# Supplementary Note: Interface Substitutions in a Minibinder Against a GFA Family Protein

The target is a GFA family protein from Alphaproteobacteria, and the binder is an 83-residue minibinder.

Target sequence: MRVSVCHCLDCQKRSGSAFAVQARWPEEQVTTDGQSKTWVHFADSGNRITHHFCADCGSTVHFRIEGKFDGLVAIPLGAFDDPYFLKPRFSVWEKRKHDWVEILGDKVEHSQ

Starting binder sequence: GNEKIYDVKNLEDLKKAIEKVKKSGRTAILRYISKKTGKPFYFRIRMVGGNRTIVVEPLSESEEDKKAFKELQKLVKEAFKNR

The predicted pose of the binder on its target:
């Protein structure tokens, strides 16, 4: 499992926040009791993104990006009942990072 | 660390552990006793979206852990079958 921060504009739009923070897991480690709803949209790159969300509260539970991270499922950190994770391993697309944001941690790999 | 550990030998133990994790809202450890080997294997369990999605992650990546994970995965799928 890895925690990633993504600053790209699609992730900002998708999360409704200044940046997206998610953990990615092998599909076999994630089990859902049926009744999630799906919503499909396309990233600026053209990749299909499928969200599974809670029909009762409307929040995204997990999502997949077609053609990227094969076999992995992304879960927004805020969707966990216990959202406190270790610091991110990656902070990507920092050319789109808001200048008032700083992703701290000695082991964080920053990229543009 | 500070994570609670729940012993799991069978489906009933797993169902009880899942209910406790749902109630606490806290990350926990499952100590699964493999039916094939009688050995303990450790998995971190997390709840997502209240009680609709569960993540079970092995704490080690050995081949024995992968086999024990497959055993536990069958129980997890059965525990969610009628929910």

All structures here are computed models, and the direction of each change in binding is a computational prediction that no measurement has confirmed.

## The site and the starting contacts

The target site combines a hydrophobic patch (W25, V30, V61, I75, A79, F80, F85) with an acidic rim (D33, D56, D81, D82). The binder covers it with strands 3 and 4, the loop between them, and helix 2. In strand 3, binder R46 lies against target W25, F80 and F85, M47 pairs through its backbone with D81, and V48 sits over V61, I75, A79 and F80. In strand 4, R52 forms a salt bridge with D56, while backbone pairing runs along D33, T31 and Q29. Helix 2 places F69 on E28 and Q29, and F80 on T31, T32 and D33. Both chains have an F80, so the target's is always called target F80. Each mutant below is compared with the current baseline, which at first is the starting design.

## Strand 3 at D81 and the end of helix 2

The mutant M47L, Q73R, F80M performs on par with the baseline in silico, which stays unchanged. In strand 3, L47 keeps both the backbone pairing and the packing at D81. In helix 2, M80 still covers T31, T32 and D33, and R73 gains a hydrogen bond to the backbone of E28. Elsewhere, binder T27 loses its hydrogen bond to D82 and T53 its bond to T32. One inference is that these gains and losses offset each other.

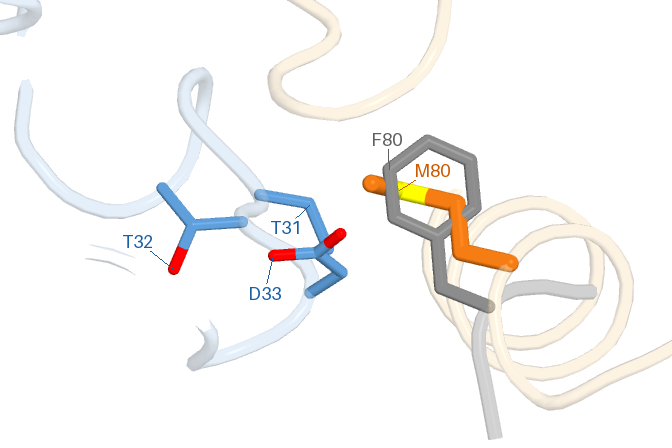
F80M on the binder beside target residues T31, T32 and D33, with the old side chain in gray, the new one in orange and the target in blue. Dashes in these pictures mark polar contacts in a single prediction; the text follows the consensus of the predictions, so the two can differ.

M47E in strand 3 and V76P in helix 2 together have a large negative predicted effect, and the baseline stands. Before the change, M47 pairs with D81 and V76 rests on T31; afterwards the model gives no reliable placement for either residue. Glutamate brings a negative charge towards acidic D81, and proline tends to disrupt helices. Either could contribute, and this mutant cannot separate them.

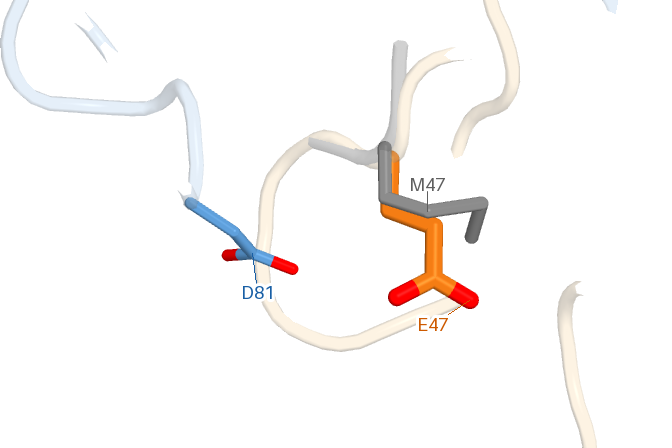
M47E on the binder beside target residue D81.

The mutant M47A, G50L, F80Y underperforms the baseline in silico and is not carried forward. A47 keeps the backbone pairing with D81 but loses the side-chain packing. In the loop after strand 3, L50 gains contact with C54 and C57, while Y80 in helix 2 still covers T31, T32 and D33. The shorter side chain at 47 may cost some contact, though the drop cannot be assigned to one substitution.

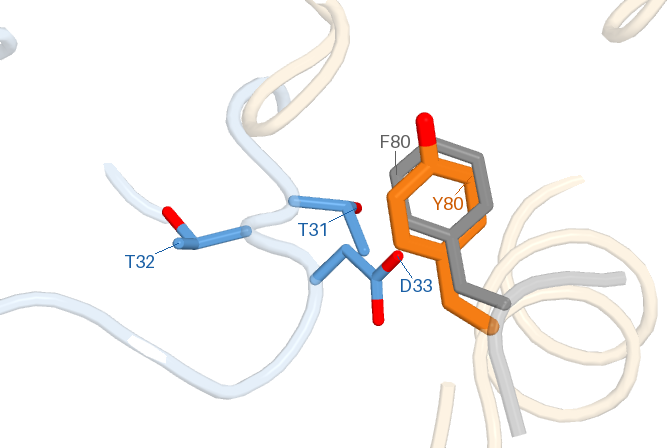
F80Y on the binder beside target residues T31, T32 and D33.

## The aromatic pocket and strand 4

R46M in strand 3, combined with F80M in helix 2, leaves predicted binding essentially level, so the baseline is retained. M46 touches the same W25, target F80 and F85 as the arginine did. M80 keeps T31 and D33 but loses T32. Methionine is uncharged and flexible, which plausibly lets it replace arginine on this largely aromatic surface.

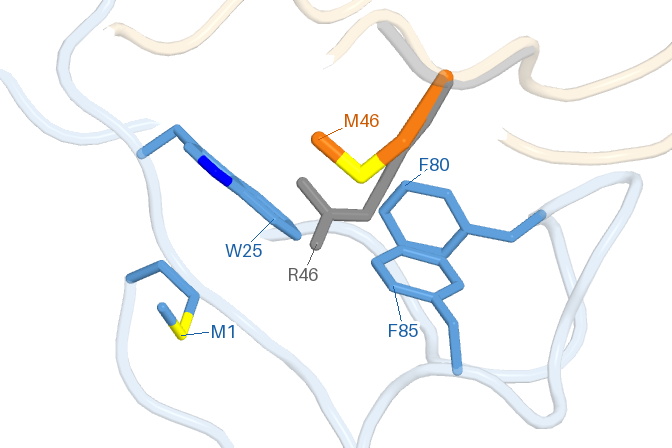
R46M on the binder beside target residues M1, W25, F80 and F85.

With R46L in strand 3, I54L in strand 4 and V76Y in helix 2, the predicted effect is negative, and the baseline remains. L46 keeps target F80 and F85 but leaves W25. L54 holds its backbone pairing with T31 without the side-chain packing, and Y76 exchanges its contact with T31 for a hydrogen bond to the backbone of E28. Reduced hydrophobic contact is a reasonable inference, shared among the three substitutions.

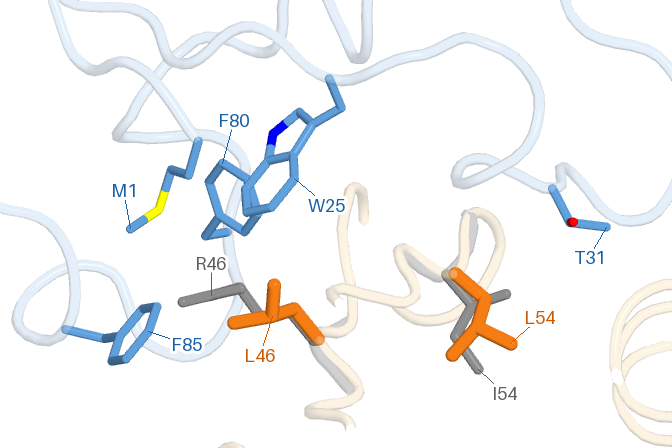
R46L and I54L on the binder beside target residues M1, W25, T31, F80 and F85.

The mutant R26A, R52H, E57K also underperforms in silico, leaving the baseline in place. Residue 26, in a loop, has little contact with D82 either way. In strand 4, H52 keeps the backbone pairing with D33 and adds a hydrogen bond to it, but the salt bridge to D56 disappears. K57 retains Q29 and loses W25. Both strand 4 changes remove contacts, and the model does not show which matters more.

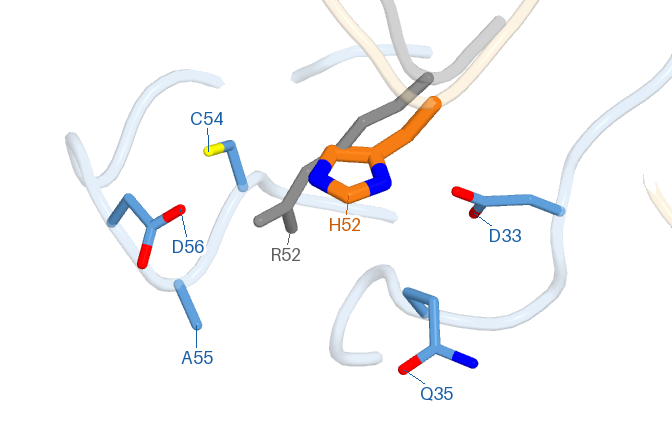
R52H on the binder beside target residues D33, Q35, C54, A55 and D56.

## Strand 3 and the connecting loop

R46Q and V48I in strand 3, with F80L in helix 2, give a negative predicted effect, and the baseline is kept. Q46 touches only target F80, losing W25 and F85. L80 keeps T31 but not T32 or D33. I48 covers the same V61, I75, A79 and target F80 as valine. The likeliest reason is the thinner contact at 46 and 80, with a polar glutamine now facing aromatic residues.

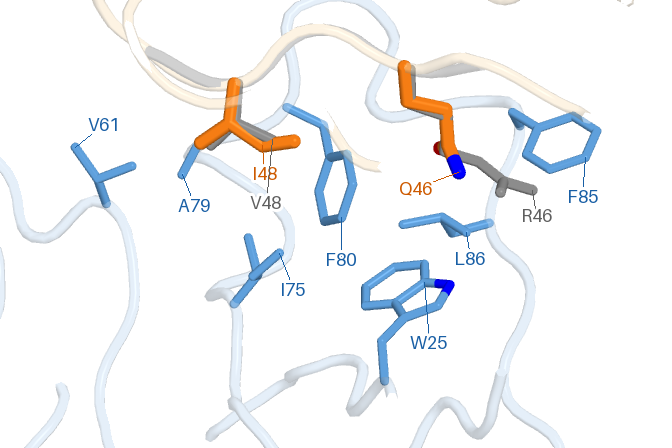
V48I and R46Q on the binder beside target residues W25, V61, I75, A79, F80, F85 and L86.

T27N, in a loop, and R52P, in strand 4, produce no clear predicted change, so the baseline stays. N27 keeps its backbone hydrogen bond to D82 and packs there, but loses the side-chain hydrogen bond. P52 gives up the D56 salt bridge and the C54 contact, yet still pairs with D33 and packs on it. Losing this salt bridge is therefore not always costly in the predictions, at least in this combination.

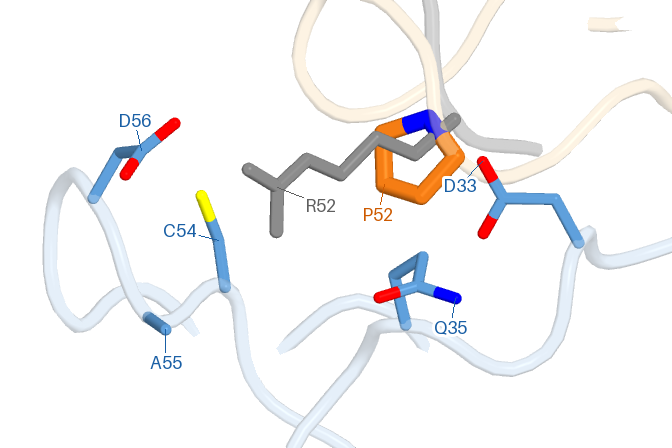
R52P on the binder beside target residues D33, Q35, C54, A55 and D56.

The mutant R46M, G49N, T53I outperforms the baseline in silico and becomes the new baseline. M46 again meets W25, target F80 and F85. In the loop, N49 keeps its backbone pairing with A79 and adds packing on C54 and V61. In strand 4, I53 exchanges a hydrogen bond to T32 for packing on T32 and V61. More nonpolar contact is the plausible reason, with the credit shared by all three substitutions.

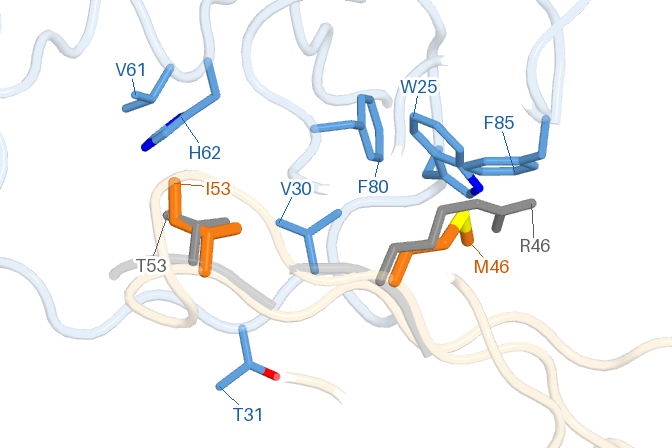
T53I and R46M on the binder beside target residues W25, V30, T31, V61, H62, F80 and F85.

## Charge and polarity across the strands and helix

Against this new baseline, M47E in strand 3, V56I in strand 4 and F80R in helix 2 together have a strongly negative predicted effect and are not adopted. E47 still pairs with D81, but its negative charge now sits close to that aspartate. I56 preserves the backbone pairing with Q29, whereas R80 has only slight contact with T31 and D33. Charge repulsion at 47 and lost packing at 80 are both plausible contributors.

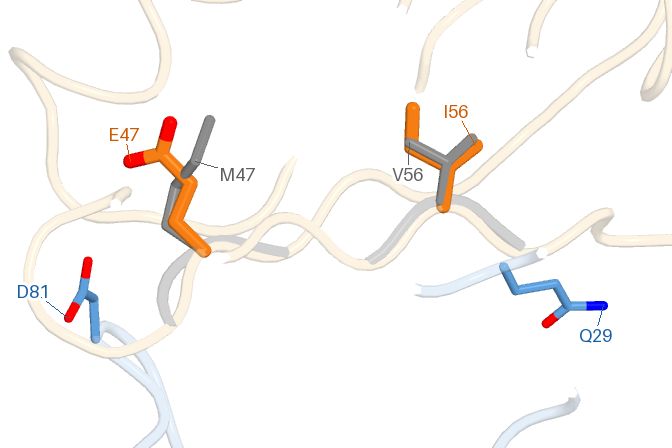
M47E and V56I on the binder beside target residues Q29 and D81.

R52E and E57R, both in strand 4, underperform by a wide margin in silico, and the baseline holds. E52 keeps the backbone pairing with D33 and gains a hydrogen bond to S36, but loses the D56 salt bridge. R57 moves from W25 to Q29. Placing a negative charge near D33 and D56 is the likely problem, although the reversal at 57 may also contribute.

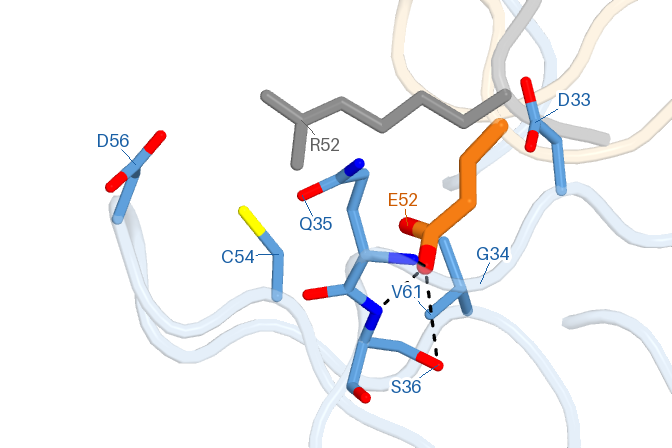
R52E on the binder beside target residues D33, G34, Q35, S36, C54, D56 and V61.

The mutant M47V, V55Q, F80H has a large negative predicted effect and is set aside. V47 loses the backbone pairing with D81, and almost all contact with it. In strand 4, Q55 keeps W25 but leaves V30, and H80 in helix 2 reaches only T31. Three positions weaken at once; polar side chains at two formerly hydrophobic positions are a plausible part of the cause.

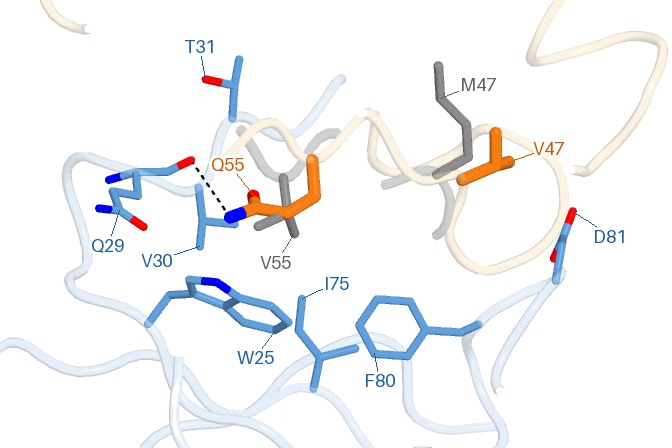
V55Q and M47V on the binder beside target residues W25, Q29, V30, T31, I75, F80 and D81.

## Strand 4, the D82 loop and helix 2

With R52Y and E57D in strand 4 and F69L in helix 2, the mutant underperforms in silico, and the baseline is unchanged. Y52 retains only the backbone pairing with D33, without the salt bridge to D56. D57 loses W25, and L69 has little left of the phenylalanine's contact with E28 and Q29. Loop residue T27 also loses its hydrogen bonds to D82. Smaller side chains at 57 and 69 may explain part of the drop.

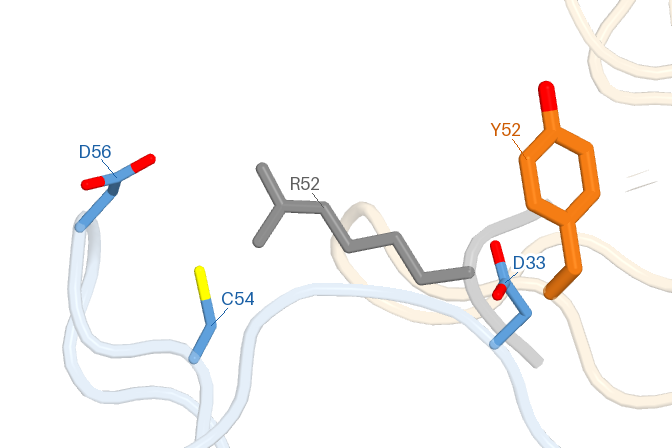
R52Y on the binder beside target residues D33, C54 and D56.

T27S in the loop, M47I in strand 3 and V76T in helix 2 together give a negative predicted effect, so the baseline persists. S27 keeps its hydrogen bonds to D82 and its contact with F85, I47 stays paired and packed at D81, and T76 still rests on T31. The contacts do not explain this result.

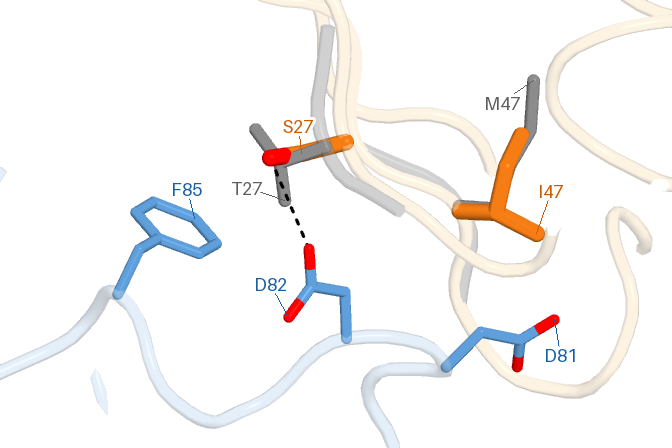
T27S and M47I on the binder beside target residues D81, D82 and F85.

R52V and E57S in strand 4 also lower predicted binding, and neither is carried forward. V52 keeps the backbone pairing with D33 but cannot form the salt bridge to D56. S57 exchanges its W25 contacts for a hydrogen bond to Q29, and M46 separates from W25. The loss of charge at 52 and of length at 57 could each contribute.

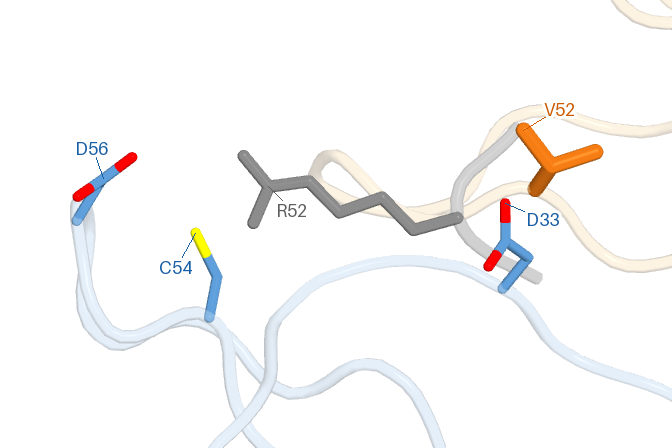
R52V on the binder beside target residues D33, C54 and D56.

## Position 53 and the hydrophobic core

I53E and E57Q in strand 4, with F69I in helix 2, have a large negative predicted effect, leaving the baseline as it is. E53 still touches V61 and gains hydrogen bonds to S36 and the backbone of G34, but leaves T32. Neighbouring R52 loses its backbone pairing with D33. Q57 keeps its packing on W25, and I69 retains only Q29. A charged side chain replacing a hydrophobic one beside V61 is the likeliest contributor.

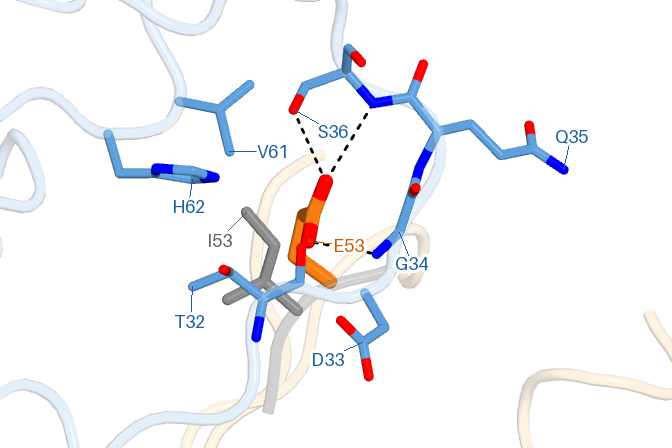
I53E on the binder beside target residues T32, D33, G34, Q35, S36, V61 and H62.

I53F and I54L, adjacent in strand 4, underperform by a wide margin in silico, and the baseline stands. F53 touches the same T32 and V61 as isoleucine, and L54 keeps its pairing with T31, yet R52 again loses its backbone pairing with D33. The bulk of phenylalanine may disturb the strand, though I54L could also contribute.

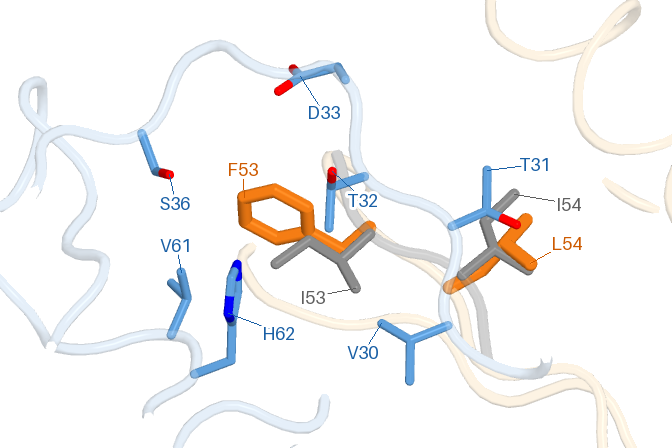
I53F and I54L on the binder beside target residues V30, T31, T32, D33, S36, V61 and H62.

The mutant M47L, V55I, F80M outperforms the baseline in silico and replaces it. L47 and M80 reproduce the contacts of the residues they replace. In strand 4, I55 keeps W25 and V30 and extends to I75 and target F80. The larger hydrophobic side chain at 55 is a plausible source of the gain, but the three substitutions are not tested apart.

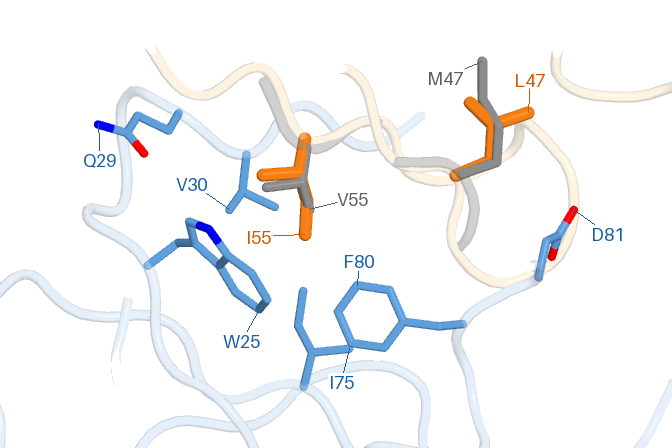
V55I and M47L on the binder beside target residues W25, Q29, V30, I75, F80 and D81.

V48A in strand 3 and N51G in the loop have a positive predicted effect, and both enter the baseline. A48 keeps A79 and target F80 but gives up I75. G51 gains a backbone hydrogen bond to D81 where N51 has no steady contact, and N49 gains one too. The added polar contact at D81 may outweigh the packing lost at 48.

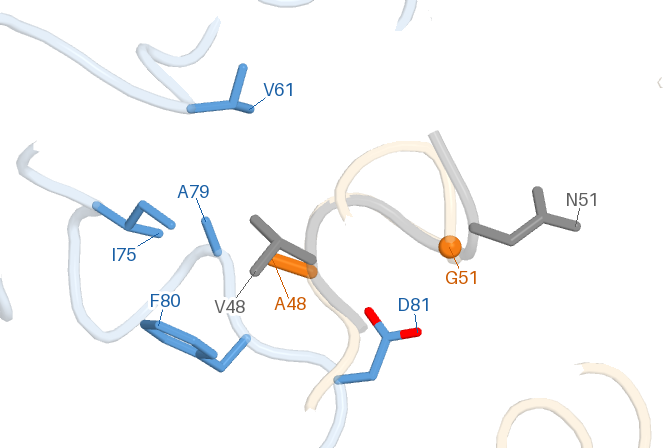
V48A and N51G on the binder beside target residues V61, I75, A79, F80 and D81.

This last mutant is the best design overall, with predicted binding far better than that of the starting design.

Final binder sequence: GNEKIYDVKNLEDLKKAIEKVKKSGRTAILRYISKKTGKPFYFRIMLANGGRIIIVEPLSESEEDKKAFKELQKLVKEAMKNR

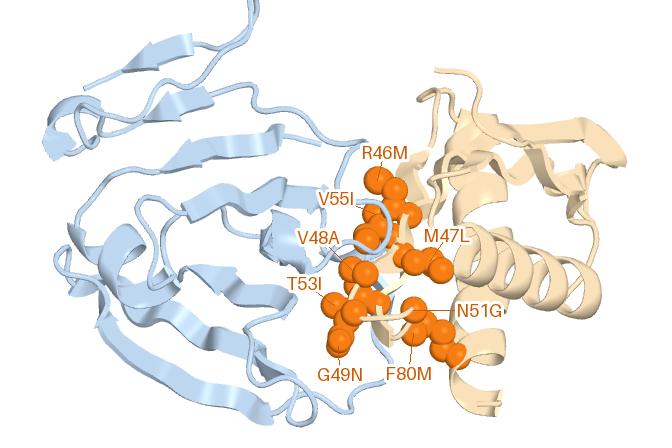
The whole final complex, with the target in pale blue, the binder in pale orange and the side chains that differ from the start as orange spheres.

## What this target wants from a binder

The predictions favor a hydrophobic strand surface framed by polar contacts to the acidic rim. Most substitutions were tested in combination, so these preferences are provisional.

In strand 3, position 46 suits methionine against W25 and F85; leucine and glutamine appear only in weaker mutants. Position 47 favors leucine or methionine beside D81, and glutamate is best avoided. Alanine is accepted at 48. In the loop, N49, G50 and G51 all offer backbone hydrogen bonds to D81, while T27 holds D82.

In strand 4, isoleucine is favored at 53, 54 and 55: glutamate or phenylalanine at 53, and glutamine at 55, occur only in much weaker mutants. Arginine is the safest choice at 52, near D33 and D56. Proline is tolerated there in one combination, but glutamate accompanies a large loss. Glutamate at 57 is worth keeping, since every mutant that changes it does worse, always alongside other changes.

On helix 2, the predictions favor phenylalanine at 69, valine at 76, and methionine or phenylalanine at 80. Above all, they advise against adding negative charge near the acidic rim or polar groups over the hydrophobic patch.